Biochemist: The target is large ribosomal subunit protein uL23 from Lactobacillus acidophilus.

Its sequence is: MDARDIILRPVITEKSTNLMDDKKYTFDVLLTATKTQVRNAVEEIFDVKVKSVNIMNVRGKDKRVGRYTGKTARRRKAIVALTDDSNDIKIFQENTEDNK

The starting minibinder is: SYFKEMLNYIFNEAKEIFKDLVYDYGDEISSPRKKRLNLYAFFAIVAIRNYRSGKYSKKMLKRILKAGEKLIEEYLQ

Predicted complex (target, then binder):
Amino acid sequence: MDARDIILRPVITEKSTNLMDDKKYTFDVLLTATKTQVRNAVEEIFDVKVKSVNIMNVRGKDKRVGRYTGKTARRRKAIVALTDDSNDIKIFQENTEDNK
Amino acid sequence: SYFKEMLNYIFNEAKEIFKDLVYDYGDEISSPRKKRLNLYAFFAIVAIRNYRSGKYSKKMLKRILKAGEKLIEEYLQ
């Protein structure tokens, strides 16, 4: 399995934004992804140094669209912490410039 | 041109990932700011993957990323 295929998408929510202050970045990853696979993929893609990886499985939830009900997809989330001396993953940085 | 073709290709892939995110996350990314940030992050990761696969130089990657910011802003208006 190619390391580039492990990381499905970055995720920026209120919760994940708060983690960025601690150099932690959140991704949805393959349902079969291991911590080692996620570490290697993130380091290769973004040229950074990973300190640790925490993985969570998220079950699908019921969702209503008008009168119809479906489910959100099952997800596997990885929270990737970088070492202190690592480069940042800048695609996650919130731009808060008010005057530009 | 190759630059414009790559830019459109990457943006189209990012838009597909974004549609899936909106469905899966709904209210967690409902604000225009969160939508813009997520769409840019998808655009950037797709662009970086194509760069890592050898499709263009790092100089062109930087150009693509800057152009993508403008495309995303226009798309989300």

Structural biologist: All structures and changes in binding here are computed, with no measurement to confirm them.

Biochemist: What happens when binder Arg52, in helix 2, goes to Lys?

Structural biologist: Predicted affinity increases, so this becomes the parent sequence for further swaps. Arginine hydrogen-bonds to the backbone of target Glu44 and Ile45. Lysine keeps the Glu44 bond, rests against Ile45 and forms a salt bridge with target Asp47, which may explain the gain.

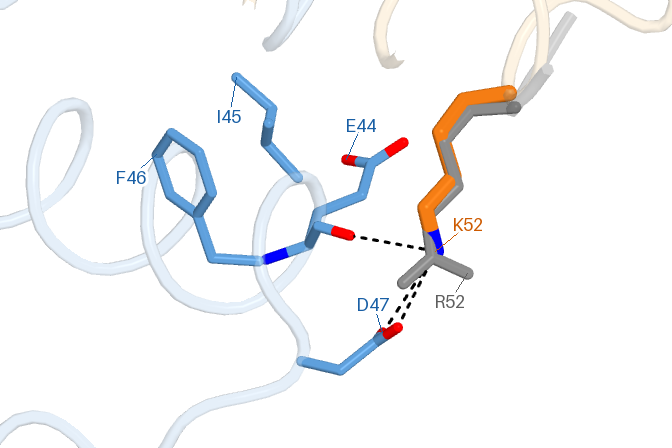
Arg52 to Lys beside target Glu44, Ile45 and Asp47, with the old side chain gray, the new one orange and target residues blue. Each close-up shows one of several predicted models, with close polar atoms joined by dashes; the description keeps to bonds found in a majority of the models.

Biochemist: And binder Ile48 to Arg, a turn earlier?

Structural biologist: That variant is a poorer predicted binder. Isoleucine covers the target's hydrophobic Ile45 and Phe46, while arginine only grazes its Lys90 and Ile91. Binder Lys52 also loses its packing against target Ile45. A charged group probably suits this oily patch badly.

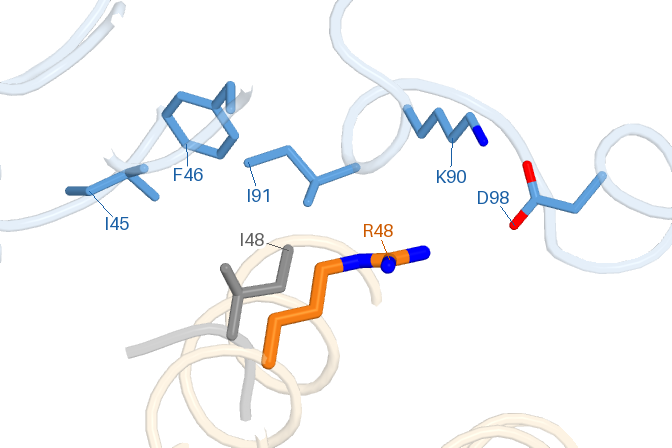
Ile48 to Arg, with target Ile45, Phe46, Lys90 and Ile91.

Biochemist: What about binder Ala41 to Phe, also in helix 2?

Structural biologist: It is predicted to bind far worse. Alanine's methyl group fits against target Pro10 and Ile91. The variant cannot be placed reliably on the target, so its contacts are unknown, but a ring may simply have no room here.

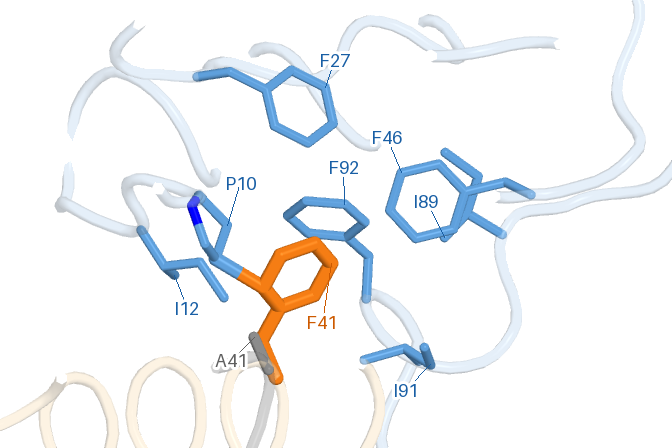
Ala41 to Phe among target Pro10, Ile12, Phe46 and Ile91.

Biochemist: How does binder Asp24 to Glu fare in helix 1?

Structural biologist: It scores below the parent sequence. Aspartate makes a salt bridge with target Arg9 and a hydrogen bond to the backbone of target Ala73. Glutamate gives up both and lies against target Arg75. The charge is unchanged, so length seems to matter.

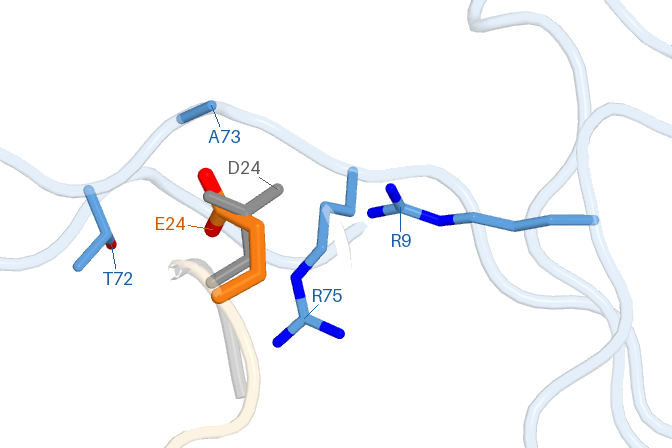
Asp24 to Glu, with target Arg9, Ala73 and Arg75.

Biochemist: Suppose binder Ile29 goes to His and Lys34 to Gln together.

Structural biologist: Predicted affinity decreases sharply. Ile29, in a loop, only brushes target Ile12 and Thr13. Lys34, in helix 2, lies along those residues and pairs with the charge of target Glu14. Glutamine cannot form that salt bridge, but the variant has no dependable modelled complex, and this pair cannot tell us which swap is responsible.

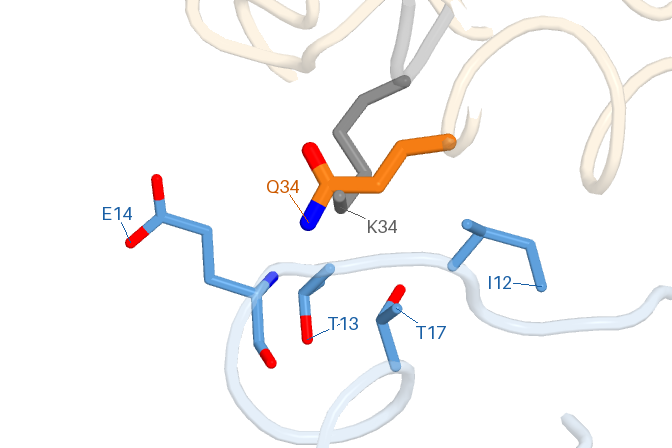
Lys34 to Gln near target Ile12, Thr13 and Glu14.

Biochemist: And binder Ile29 to His alone?

Structural biologist: It too is expected to be a much weaker binder, again with no trustworthy placement. Histidine is enough to do the damage, leaving the effect of Gln34 unknown. Isoleucine's faint target contacts don't explain so large a loss; perhaps it supports the loop's shape.

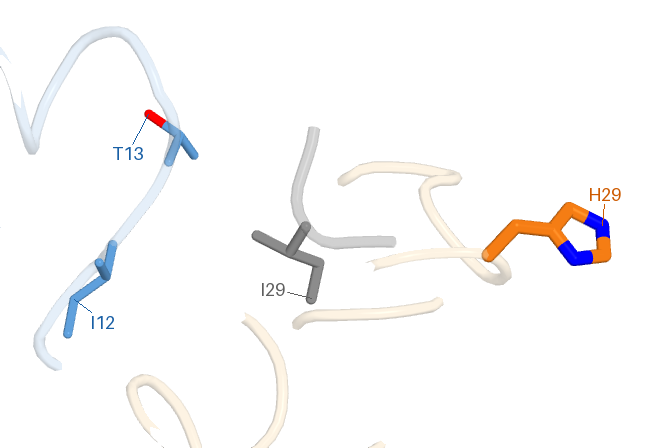
Ile29 to His, with the variant laid onto the parent sequence's pose beside target Ile12 and Thr13.

Biochemist: What does the binder's own Ile45 to Phe do?

Structural biologist: This variant is predicted to bind better and is carried forward. From helix 2, isoleucine touches target Pro10 and Phe46. The ring keeps those and extends across target Ile7, Leu8 and Arg9, probably filling the surface more completely. Nearby, binder Arg49 gains a salt bridge with target Asp5, though some packing elsewhere is lost.

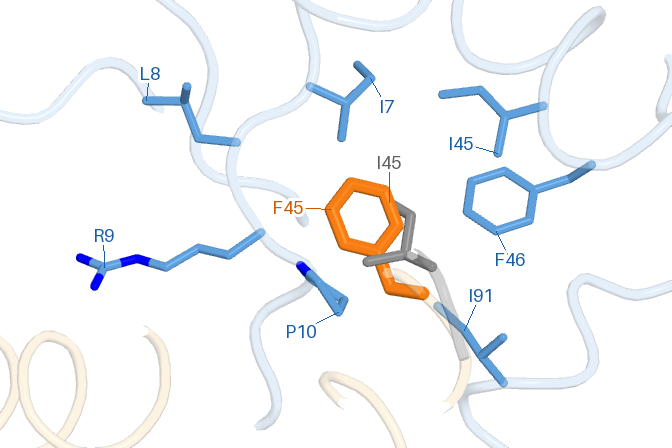
Ile45 to Phe against target Ile7, Leu8, Arg9, Pro10 and Phe46.

Biochemist: How about binder Tyr23 to Trp with Glu69 to Asn?

Structural biologist: Predicted affinity is about the same, and neither swap is kept. In helix 1, either ring lies against target Lys63 and Lys71, with the binder backbone bonded to Lys63. Tryptophan trades target Thr72 for Val65 and Gly70. In helix 3, asparagine preserves glutamate's hydrogen bond to target Thr96.

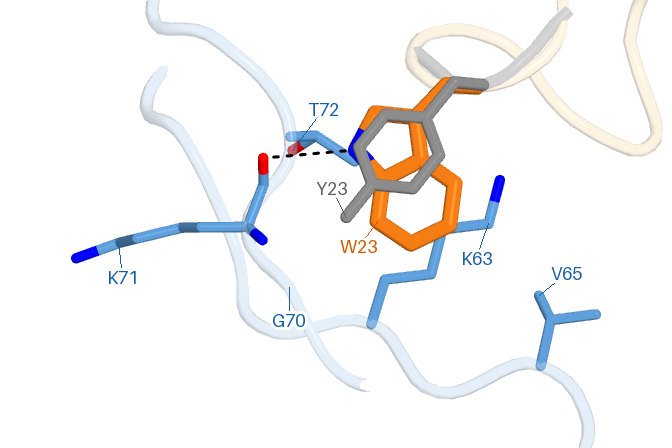
Tyr23 to Trp, with target Lys63, Val65, Gly70, Lys71 and Thr72.

Biochemist: And binder Gly26 to Trp, in the loop?

Structural biologist: It scores far below the parent sequence. Glycine hardly meets target Lys63. Tryptophan reaches target Val65, but binder Leu21, Tyr23 and Asp24 lose contacts with target Arg9, Lys63 and Ala73, respectively. Added bulk or lost backbone flexibility may shift helix 1.

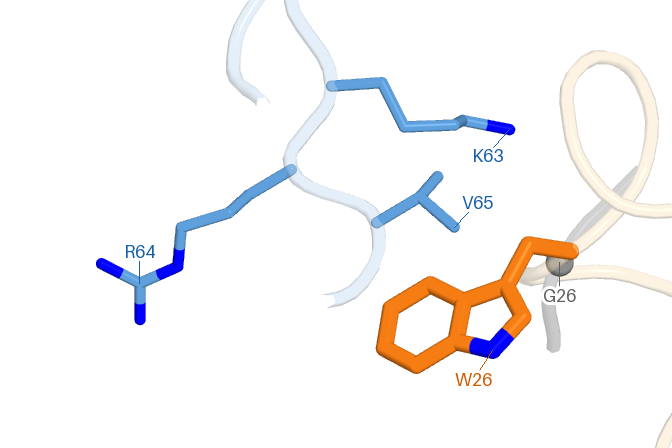
Gly26 to Trp near target Lys63, Arg64 and Val65.

Biochemist: What comes of binder Tyr40 to Arg, in helix 2?

Structural biologist: A better predicted binder, and the new parent sequence. Tyrosine has no consistent partner on the target. Arginine hydrogen-bonds to the backbone of target Glu94 and leans on Thr96, so a long, flexible donor appears to bring this loop within reach.

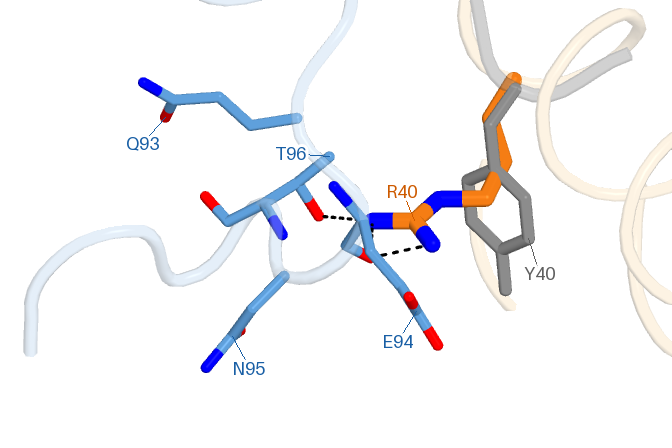
Tyr40 to Arg alongside target Gln93, Glu94, Asn95 and Thr96.

Biochemist: And binder Tyr25 to Trp, in helix 1?

Structural biologist: Predicted affinity decreases. Tyrosine sits against target Val11, Thr13, Asp28 and Arg75, hydrogen-bonding to Asp28 and Arg75. Tryptophan keeps the packing and adds target Lys77, but loses the Arg75 bond. A hydroxyl can both donate and accept, whereas the indole nitrogen only donates, which plausibly accounts for the difference.

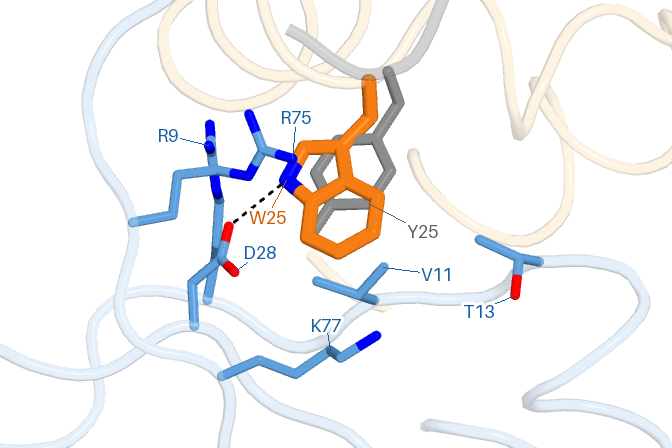
Tyr25 to Trp among target Val11, Thr13, Asp28, Arg75 and Lys77.

Biochemist: What about binder Tyr23 to Phe?

Structural biologist: It scores level with the parent sequence, so tyrosine stays. Phenylalanine retains the contacts with target Lys63, Lys71 and Thr72 and adds Val65, while binder Arg40 and Glu69 lose contacts with target Thr96. This hydroxyl looks dispensable.

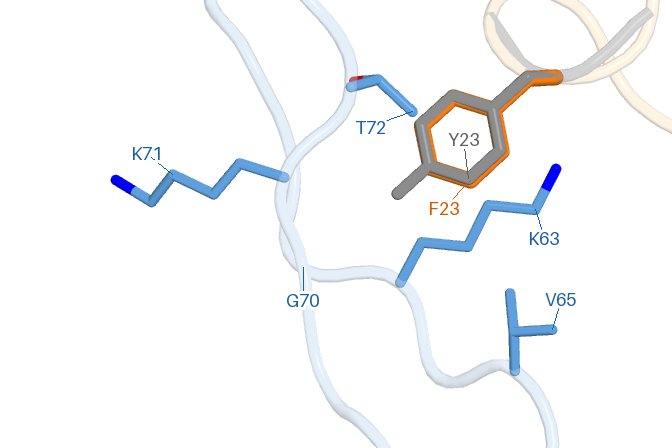
Tyr23 to Phe, with target Lys63, Val65, Lys71 and Thr72.

Biochemist: Take binder Asp20 to Gln together with Ser53 to Arg.

Structural biologist: That variant is expected to be a stronger binder, and both swaps are kept. Residue 20, in helix 1, only skims target Arg9 either way. In helix 2, serine scarcely reaches target Arg4, whereas arginine lies against it and forms a salt bridge with target Asp5. Those contacts could contribute, but neither swap is assessed alone.

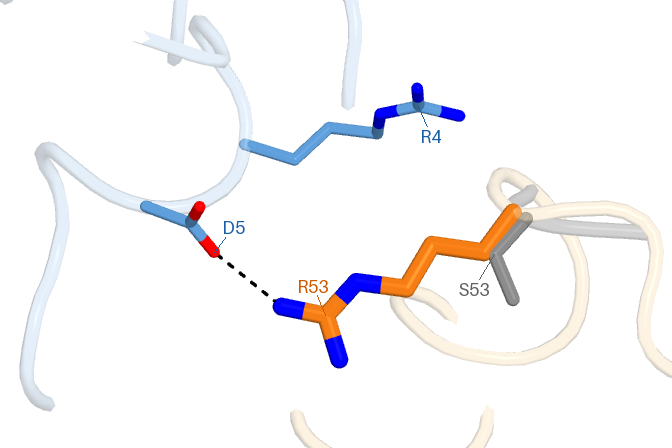
Ser53 to Arg beside target Arg4 and Asp5.

Biochemist: How does binder Val22 to Tyr fare?

Structural biologist: It is a far poorer predicted binder. Both side chains at this helix 1 position make only glancing contact with target Lys63, and neighbouring binder residues even gain some packing. The contacts don't explain the result.

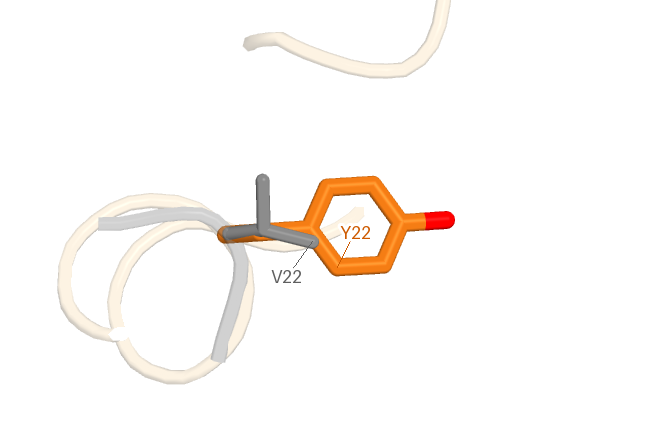
Val22 to Tyr, with no target residue close enough to be drawn.

Biochemist: And binder Tyr23 to Leu with Arg53 to Glu?

Structural biologist: The pair is predicted to bind worse. Leucine touches target Val65 in place of Lys63, Lys71 and Thr72, and the backbone bond to Lys63 disappears. Glutamate forms a salt bridge with target Arg4, replacing arginine's bridge to Asp5. Either swap could be the cause.

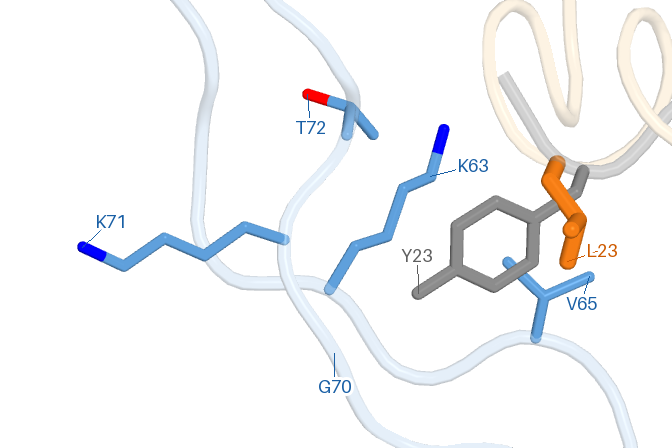
Tyr23 to Leu near target Lys63, Val65, Lys71 and Thr72.

Biochemist: What does binder Ala41 to Val do?

Structural biologist: Predicted affinity decreases steeply. Valine keeps alanine's contact with target Pro10 and adds Ile12, Ile91 and Phe92. However, binder Asp24, Tyr25 and Phe42 lose contacts with target Ala73, Asp28 and Arg9, respectively. As with phenylalanine here, extra bulk may stop the surfaces from seating together.

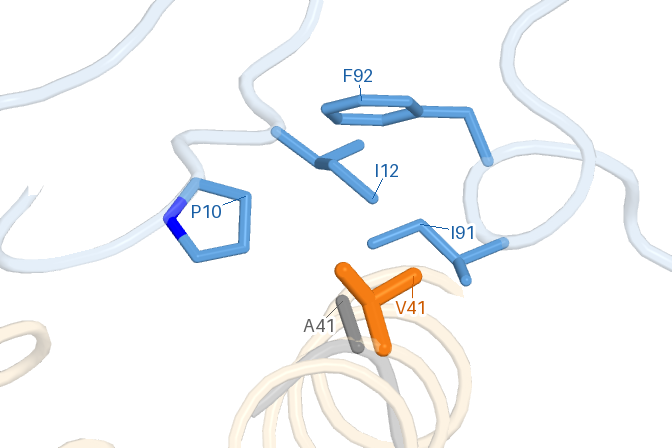
Ala41 to Val among target Pro10, Ile12, Ile91 and Phe92.

Biochemist: And binder Asp24 to Leu?

Structural biologist: This variant is expected to be a much weaker binder. Leucine rests on target Thr72 and Arg75 but can supply neither the salt bridge to Arg9 nor the hydrogen bond to Ala73. Together with the glutamate variant, that suggests the site needs a short acidic side chain.

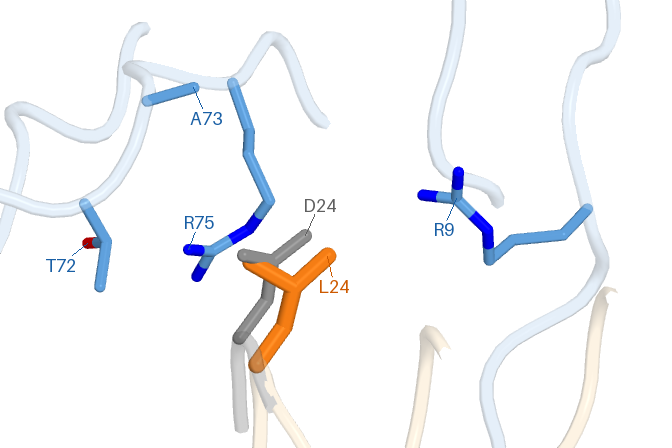
Asp24 to Leu, with target Arg9, Thr72, Ala73 and Arg75.

Biochemist: What about binder Glu28 to Ile plus Ala41 to Ser?

Structural biologist: It scores far below the parent sequence. In the loop, isoleucine settles against target Thr13, which glutamate only grazes. Serine touches target Ile91 instead of Pro10. A hydroxyl may be costly in that snug, nonpolar spot, though the effects of the swaps cannot be separated.

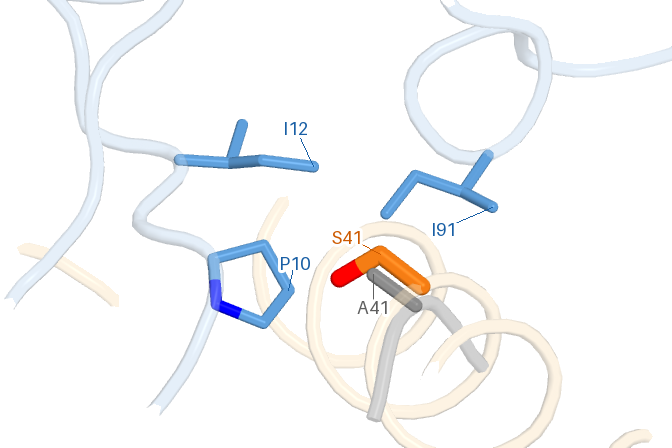
Ala41 to Ser beside target Pro10, Ile12 and Ile91.

Biochemist: And binder Phe42 to Ile, in helix 2?

Structural biologist: Predicted affinity increases, and the swap is kept. Phenylalanine contacts target Arg9 and Pro10, while isoleucine retains only Pro10. Meanwhile, binder Phe45 gains packing against target Arg9, and binder Asp24 against target Arg75. The smaller side chain may let those residues settle closer.

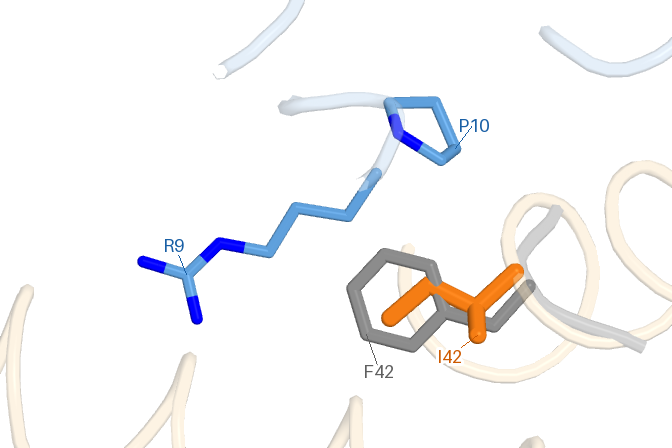
Phe42 to Ile next to target Arg9 and Pro10.

Biochemist: Which design comes out best overall?

Structural biologist: That last variant, which is predicted to bind far better than the start. It carries Asp20 to Gln, Tyr40 to Arg, Phe42 to Ile, Ile45 to Phe, Arg52 to Lys and Ser53 to Arg.

Its sequence is: SYFKEMLNYIFNEAKEIFKQLVYDYGDEISSPRKKRLNLRAIFAFVAIRNYKRGKYSKKMLKRILKAGEKLIEEYLQ

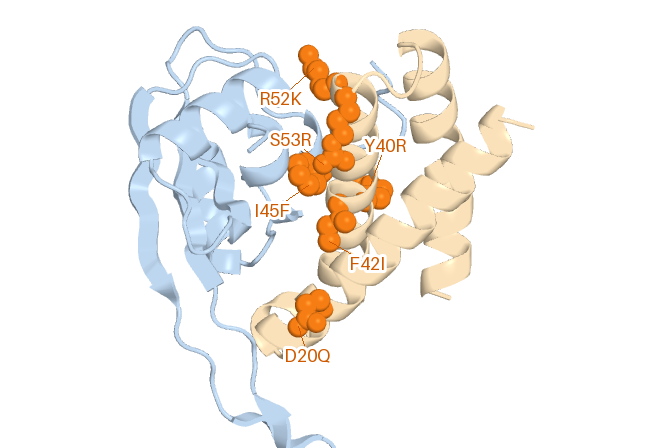
The whole final complex, with the target pale blue, the binder pale orange and side chains that differ from the start as orange spheres.

Biochemist: So what does this target want from a binder?

Structural biologist: The predictions favor a closely fitted hydrophobic face on helix 2. Around target Pro10, that means tiny Ala41, medium-sized Ile42 and aromatic Phe45 on the binder, with Ile48 covering target Ile45. At the edges they favor long, basic side chains: binder Arg40 reaching the backbone of target Glu94, Lys52 pairing with target Asp47, and possibly Arg53 with target Asp5.

On helix 1 they favor precise polar contacts, with binder Asp24 meeting target Arg9 and Ala73, and binder Tyr25 bonding to target Asp28 and Arg75. Binder position 23 appears to accept different aromatic rings.

They argue against enlarging binder Ala41, putting large rings at 22 or 26, histidine at 29 or arginine at 48, and disturbing the polar bonds at 24 and 25. Extra contact at one position seems to be a poor trade when it displaces the residues that hold the rest of the interface.